The target, a YCII-related domain-containing protein from Cellulomonas: MTDDRTRWMVLLYEDEQAWADATPEQQEAYLDRHRDYETRAGDHGVAILSSDALQPTTTATTLRPDADRTATDGPFAETTEHLGGFYLVEAATQDDVVAHARLLPPSYTIEVRPVAIL

The starting design, a 94-residue minibinder: SERLRRALERLRDQARRDRREMRRERPSEELDRYFDALERNIDYAIDDVEAGRFSPGGTALVGRAFISTRRRIGRPAEDHPALRELRRAAEAAR

The site centres on a largely helical stretch of the target, from Trp19 to Glu38. Trp19, Pro24 and Leu31 offer nonpolar surface amid acidic side chains and the basic Arg35, while nearby strands contribute Glu14 and Ser51 to Ala53. The binder meets this surface mainly with its second and third helices. All structures and binding effects described here come from computation rather than measurement.

Each step makes one binder mutation in the incumbent, the best design so far. A mutation is carried forward only if it improves on that design.

The first step changes Asp48 to Tyr in helix 2 and is predicted to be tolerated, with no gain. The aspartate forms a salt bridge with target Arg35, whereas the tyrosine rests against target Thr39. The new packing may make up for the lost charge pair.

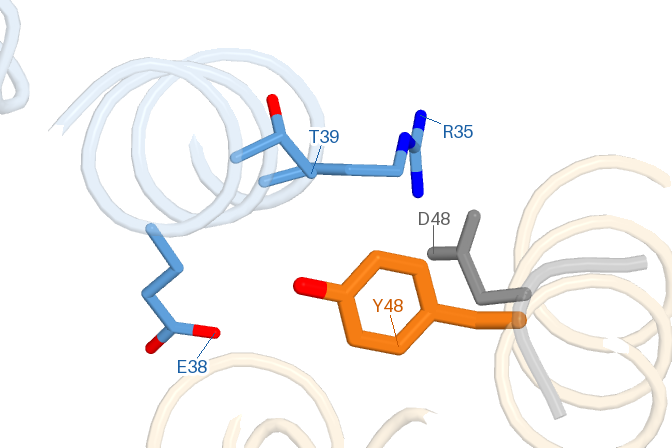
Asp48 to Tyr, with the old side chain in gray, the new one in orange, and target Arg35, Glu38 and Thr39 in blue. In every panel, a dashed line is a polar contact in that particular model; some don't hold up in repeat predictions, and the text doesn't count them.

Leu61 to Thr, in helix 3, leaves the modelled interaction about as strong. Both side chains touch target Leu31, but threonine exchanges target His34 for Tyr30. Elsewhere, binder Tyr44 reaches target Leu31 and the backbone of binder Gly57 hydrogen-bonds to target Glu38, while binder Arg33 loses its salt bridge. These shifts may cancel out.

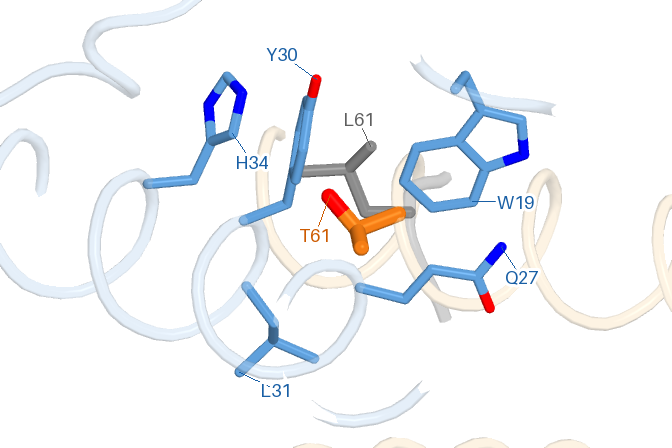
Leu61 to Thr, with target Trp19, Gln27, Tyr30, Leu31 and His34.

Changing Ala65 to Thr, a turn further along, makes no appreciable difference to predicted binding. Alanine only grazes target Trp19 and Leu31. Threonine also brushes target Gln27, but none of its contacts is substantial.

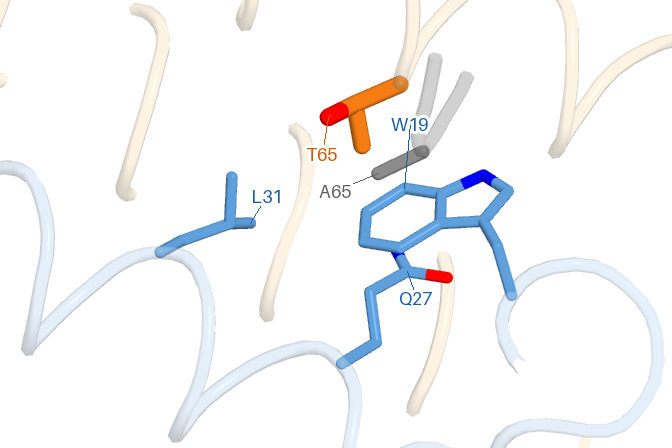
Ala65 to Thr beside target Trp19, Gln27 and Leu31.

With Tyr34 to Glu in helix 2, the design is predicted to bind far more weakly. The tyrosine lies against target Thr23, Pro24 and Gln27 and hydrogen-bonds to the backbone of target Ala22. The mutant cannot be placed reliably on the target, so its contacts are unknown. A small, charged side chain probably cannot replace the broad surface of the ring.

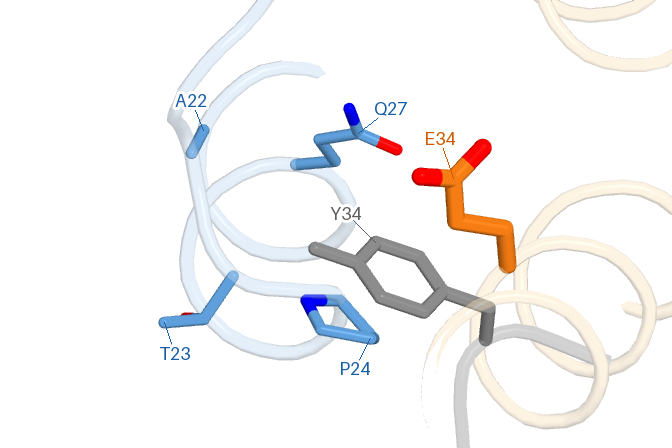
Tyr34 to Glu, shown with target Ala22, Thr23, Pro24 and Gln27.

Arg94 to Glu, at the binder's C-terminus, is predicted to be neutral. A salt bridge with target Asp52 gives way to a close approach of negative charges, so the contacts do not explain the result. A mobile chain end may simply contribute little.

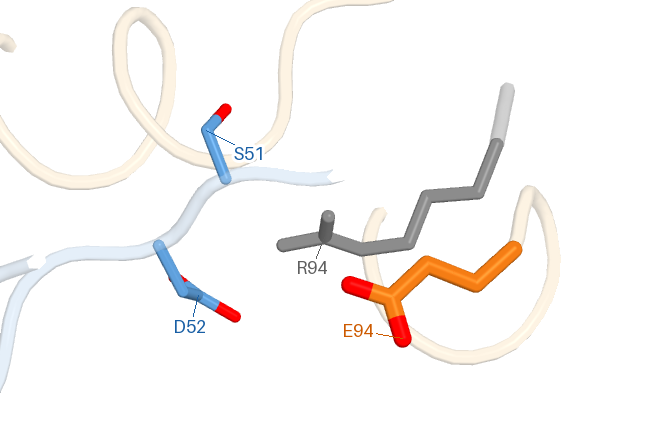
Arg94 to Glu near target Ser51 and Asp52.

The next step takes Asn41 to Gln in helix 2, and the modelled interaction gets stronger. Asparagine touches target Leu31 and hydrogen-bonds to target Arg35. Glutamine keeps the Leu31 contact, adds packing against target Glu28 and hydrogen-bonds to target Asp32. Its extra methylene plausibly lets a neutral amide reach further into this acidic patch. The Gln41 variant becomes the incumbent.

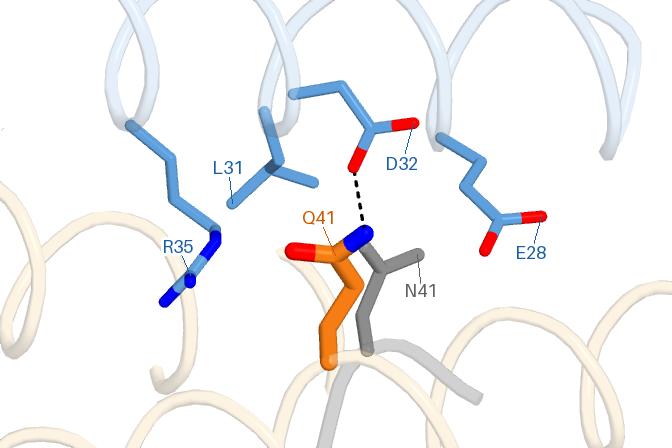
Asn41 to Gln among target Glu28, Leu31, Asp32 and Arg35.

Next door, Arg40 to His is predicted to be damaging. Arginine forms a salt bridge with target Glu28, which histidine merely touches. Histidine is shorter and mostly uncharged, so the missing charge pair is the likely cost, even though binder Gln41 gains a hydrogen bond to the same glutamate.

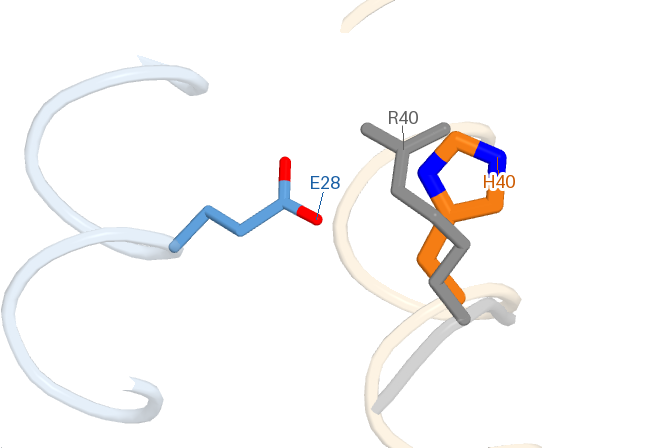
Arg40 to His opposite target Glu28.

Ala60 to Ser, in helix 3, leaves predicted binding level with the incumbent. Alanine makes only glancing contact with target Ala53, while serine packs against it and hydrogen-bonds to target Asp52. The new bond may do little more than replace bonds to water.

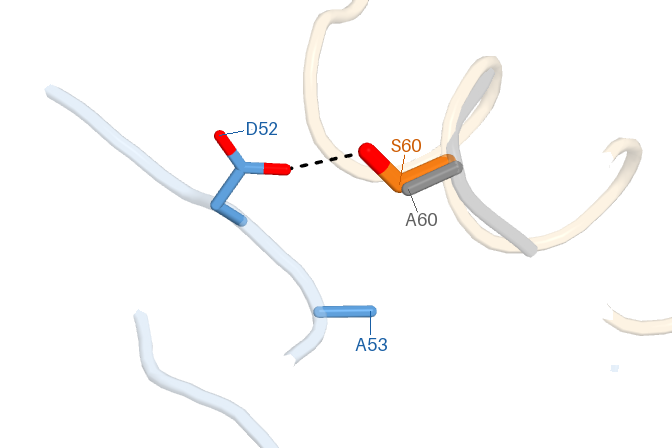
Ala60 to Ser, with target Asp52 and Ala53.

On changing Arg64 to His in helix 3, the modelled interaction gets weaker. Arginine pairs with target Glu14, lies against target Trp19 and hydrogen-bonds to target Tyr30. Histidine retains only the tryptophan contact, and binder Gln41 also slips off target Glu28. Arginine's reach and charged tip appear to matter here.

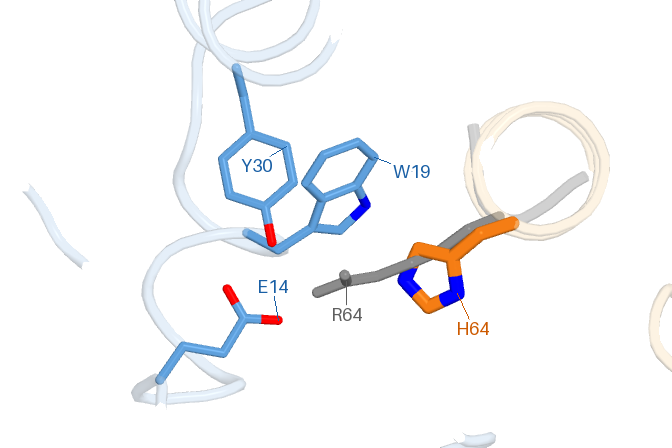
Arg64 to His beside target Glu14, Trp19 and Tyr30.

Pro56 to Gly, at the start of helix 3, is predicted to be tolerated without benefit. Either residue only skims target Ser51 and Asp52, so there is little contact to lose, and the added backbone freedom has no evident cost.

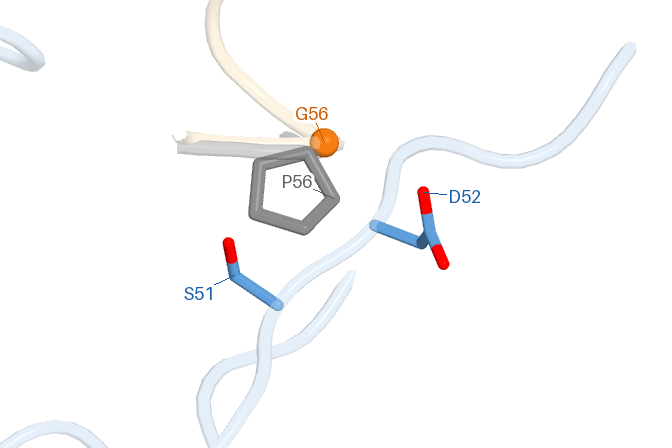
Pro56 to Gly near target Ser51 and Asp52.

The variant carrying Asp48 to Glu is predicted to bind more weakly. The charge is conserved, but the longer side chain loses the salt bridge with target Arg35 and finds no lasting partner. Tyrosine loses that bridge without penalty, so the difference may lie in its substitute packing or in changes elsewhere. Here binder Arg33 and Ala37 lose their contacts with target Glu25 and Glu28, respectively, although binder Gln41 gains hydrogen bonds.

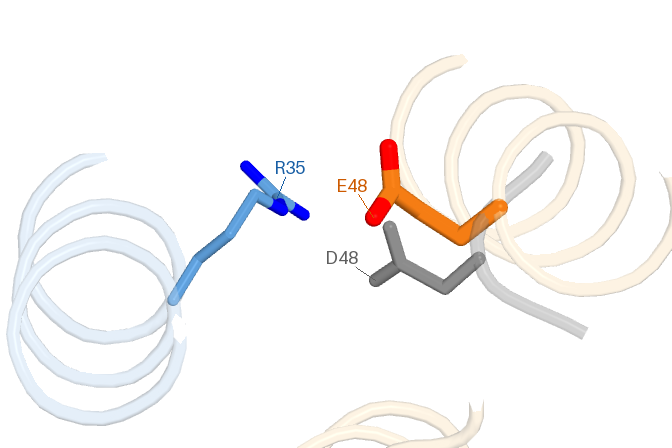
Asp48 to Glu opposite target Arg35.

Ala65 to Trp makes the modelled interaction weaker. Where alanine hardly reaches the target, the indole packs against its Trp19, Ala22, Gln27 and Leu31. However, binder Tyr34 and Ser68 both lose hold of target Gln27, and binder Gln41 stops packing on target Glu28. Since threonine is tolerated here, the much larger ring probably crowds out its neighbours' interactions.

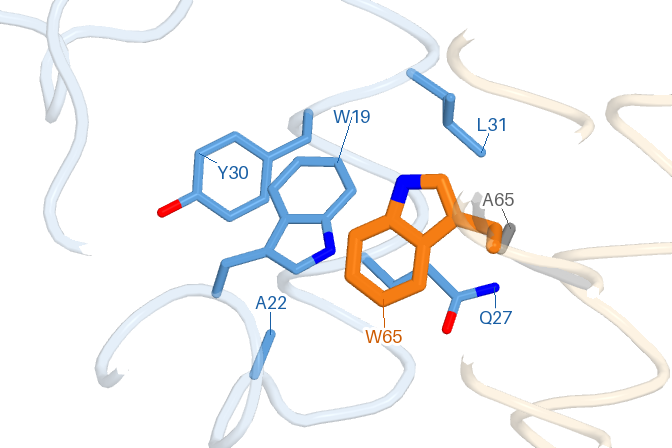
Ala65 to Trp among target Trp19, Ala22, Gln27, Tyr30 and Leu31.

With Gly57 to Leu, early in helix 3, the design is predicted to bind far more tightly. Glycine offers only a backbone hydrogen bond to target Ser51. Leucine settles against the target's helical His34 and its strand residues Ser51, Asp52, Ala53 and Tyr87. It seems to fill vacant space between helix and sheet, burying nonpolar surface without displacing other contacts. Leu57 joins Gln41 in the incumbent.

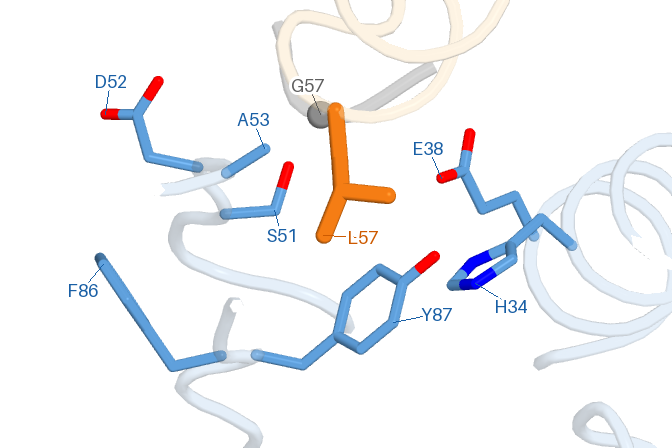
Gly57 to Leu, with target His34, Glu38, Ser51, Asp52, Ala53, Phe86 and Tyr87.

Arg72 to Glu, further along helix 3, has little effect on predicted binding. Arginine hydrogen-bonds to the backbone of target Ala20 and Ala22, while glutamate makes no persistent contact, and binder Tyr34 loses some packing as well. New hydrogen bonds from binder Gln41 to target Glu28 and from binder Ser68 to target Trp19 may compensate.

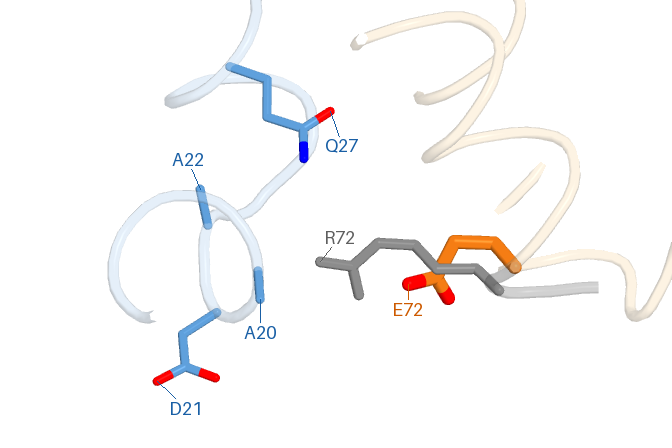
Arg72 to Glu near target Ala20, Asp21, Ala22 and Gln27.

In the same helix, Ser68 to Asn is predicted to be neutral. A hydrogen bond to target Gln27 is exchanged for one to the backbone of target Trp19. Binder Ala65 replaces binder Tyr34 in packing against that glutamine, and binder Val62 meets target Leu31. The trade appears to be an even one.

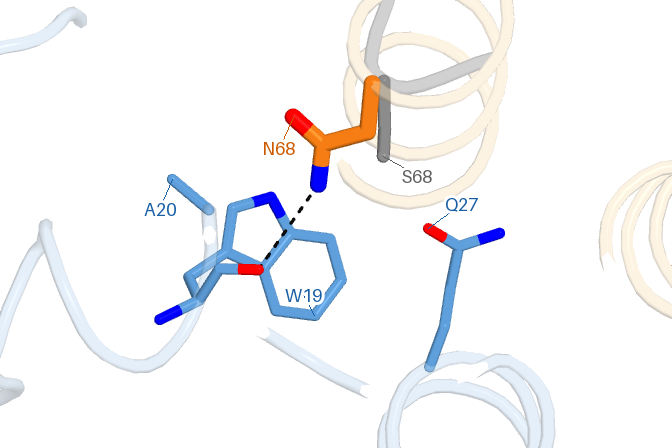
Ser68 to Asn beside target Trp19, Ala20 and Gln27.

Mutating Arg64 to Leu is predicted to be damaging. Like histidine, leucine stays against target Trp19 but gives up the salt bridge to target Glu14 and the hydrogen bond to target Tyr30. That such different replacements share these losses suggests that packing alone is insufficient at this position.

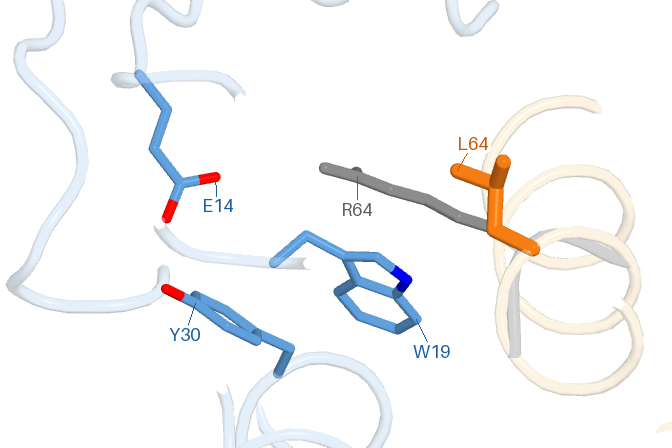
Arg64 to Leu, with target Glu14, Trp19 and Tyr30.

After Arg33 to Lys in helix 2, the modelled interaction is essentially unchanged. Lysine preserves the packing against target Pro24 but not the salt bridge with target Glu25, which suggests that this bridge contributes little by itself.

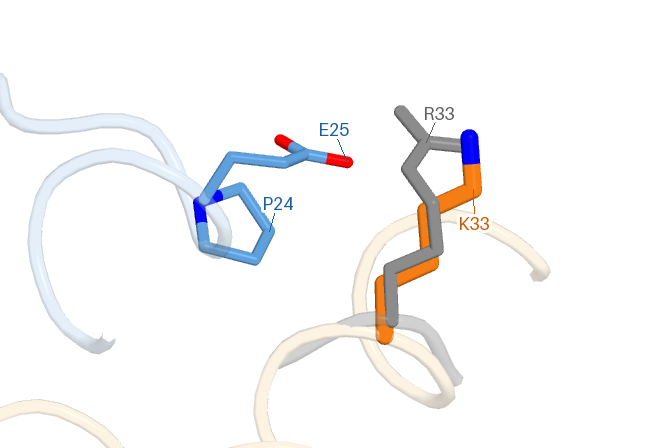
Arg33 to Lys next to target Pro24 and Glu25.

Gln41 to Glu yields a design predicted to bind more weakly. In the incumbent, the amide hydrogen-bonds to target Asp32 and Arg35. Glutamate keeps the packing against target Glu28 and Leu31 and even forms a salt bridge with Arg35, but it puts a negative charge close to Glu28 and Asp32. As the shape scarcely changes, repulsion is the likely cause.

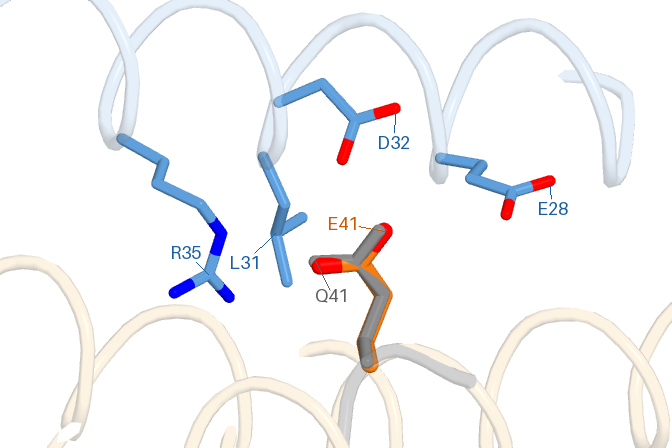
Gln41 to Glu among target Glu28, Leu31, Asp32 and Arg35.

Ala37 to Val, in helix 2, is predicted to be advantageous. In the incumbent, alanine touches only target Glu28, whereas valine spans target Pro24, Gln27 and Glu28. The branched side chain probably fits more snugly against the target helix, outweighing the packing that binder Gln41 loses on that glutamate. Val37 is kept.

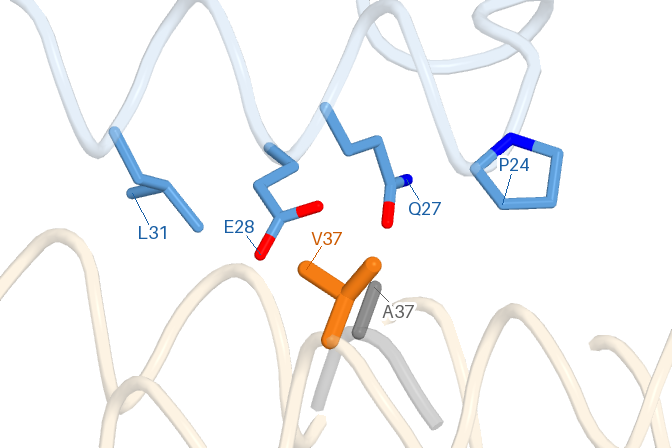
Ala37 to Val, with target Pro24, Gln27, Glu28 and Leu31.

The best design of the series combines Ala37 to Val, Asn41 to Gln and Gly57 to Leu: SERLRRALERLRDQARRDRREMRRERPSEELDRYFDVLERQIDYAIDDVEAGRFSPLGTALVGRAFISTRRRIGRPAEDHPALRELRRAAEAAR

It is predicted to bind far more tightly than the starting design, and its interface is modelled with confidence.

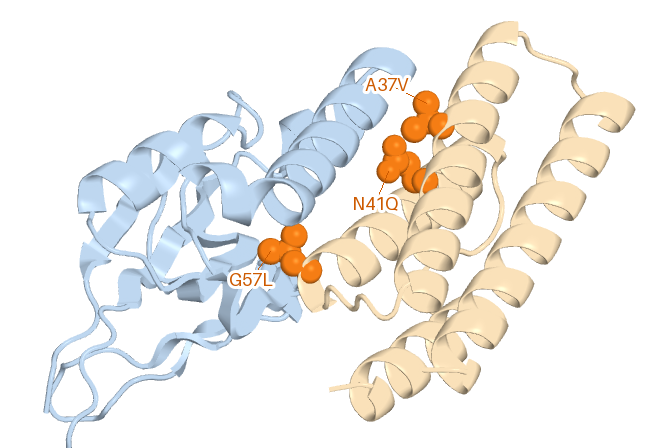
The whole final complex, with the target in pale blue, the binder in pale orange and the side chains that differ from the start as orange spheres.

For this target, the predictions favor nonpolar side chains sized to the available space. Leucine at binder position 57, between target His34 and the strands, gives the largest gain, and valine at 37 adds packing along the target helix. Tyrosine is worth keeping at 34, against target Ala22 to Gln27, where glutamate causes the largest predicted loss. Position 65 suits a small residue such as alanine or threonine, and tryptophan is best avoided there.

Among the binder's polar positions, the predictions favor arginine at 40 for target Glu28, arginine at 64 for target Glu14, Trp19 and Tyr30, and a neutral glutamine at 41. They disfavor an acid at 41 and the shorter, uncharged replacements tried for those arginines. Position 48 accepts aspartate or tyrosine but fares worse with glutamate. Binder positions 33, 56, 60, 61, 68, 72 and 94 each tolerate the one substitution tried, including charge reversals at 72 and 94, so a modelled salt bridge or hydrogen bond is not by itself a sign that a position carries the interface.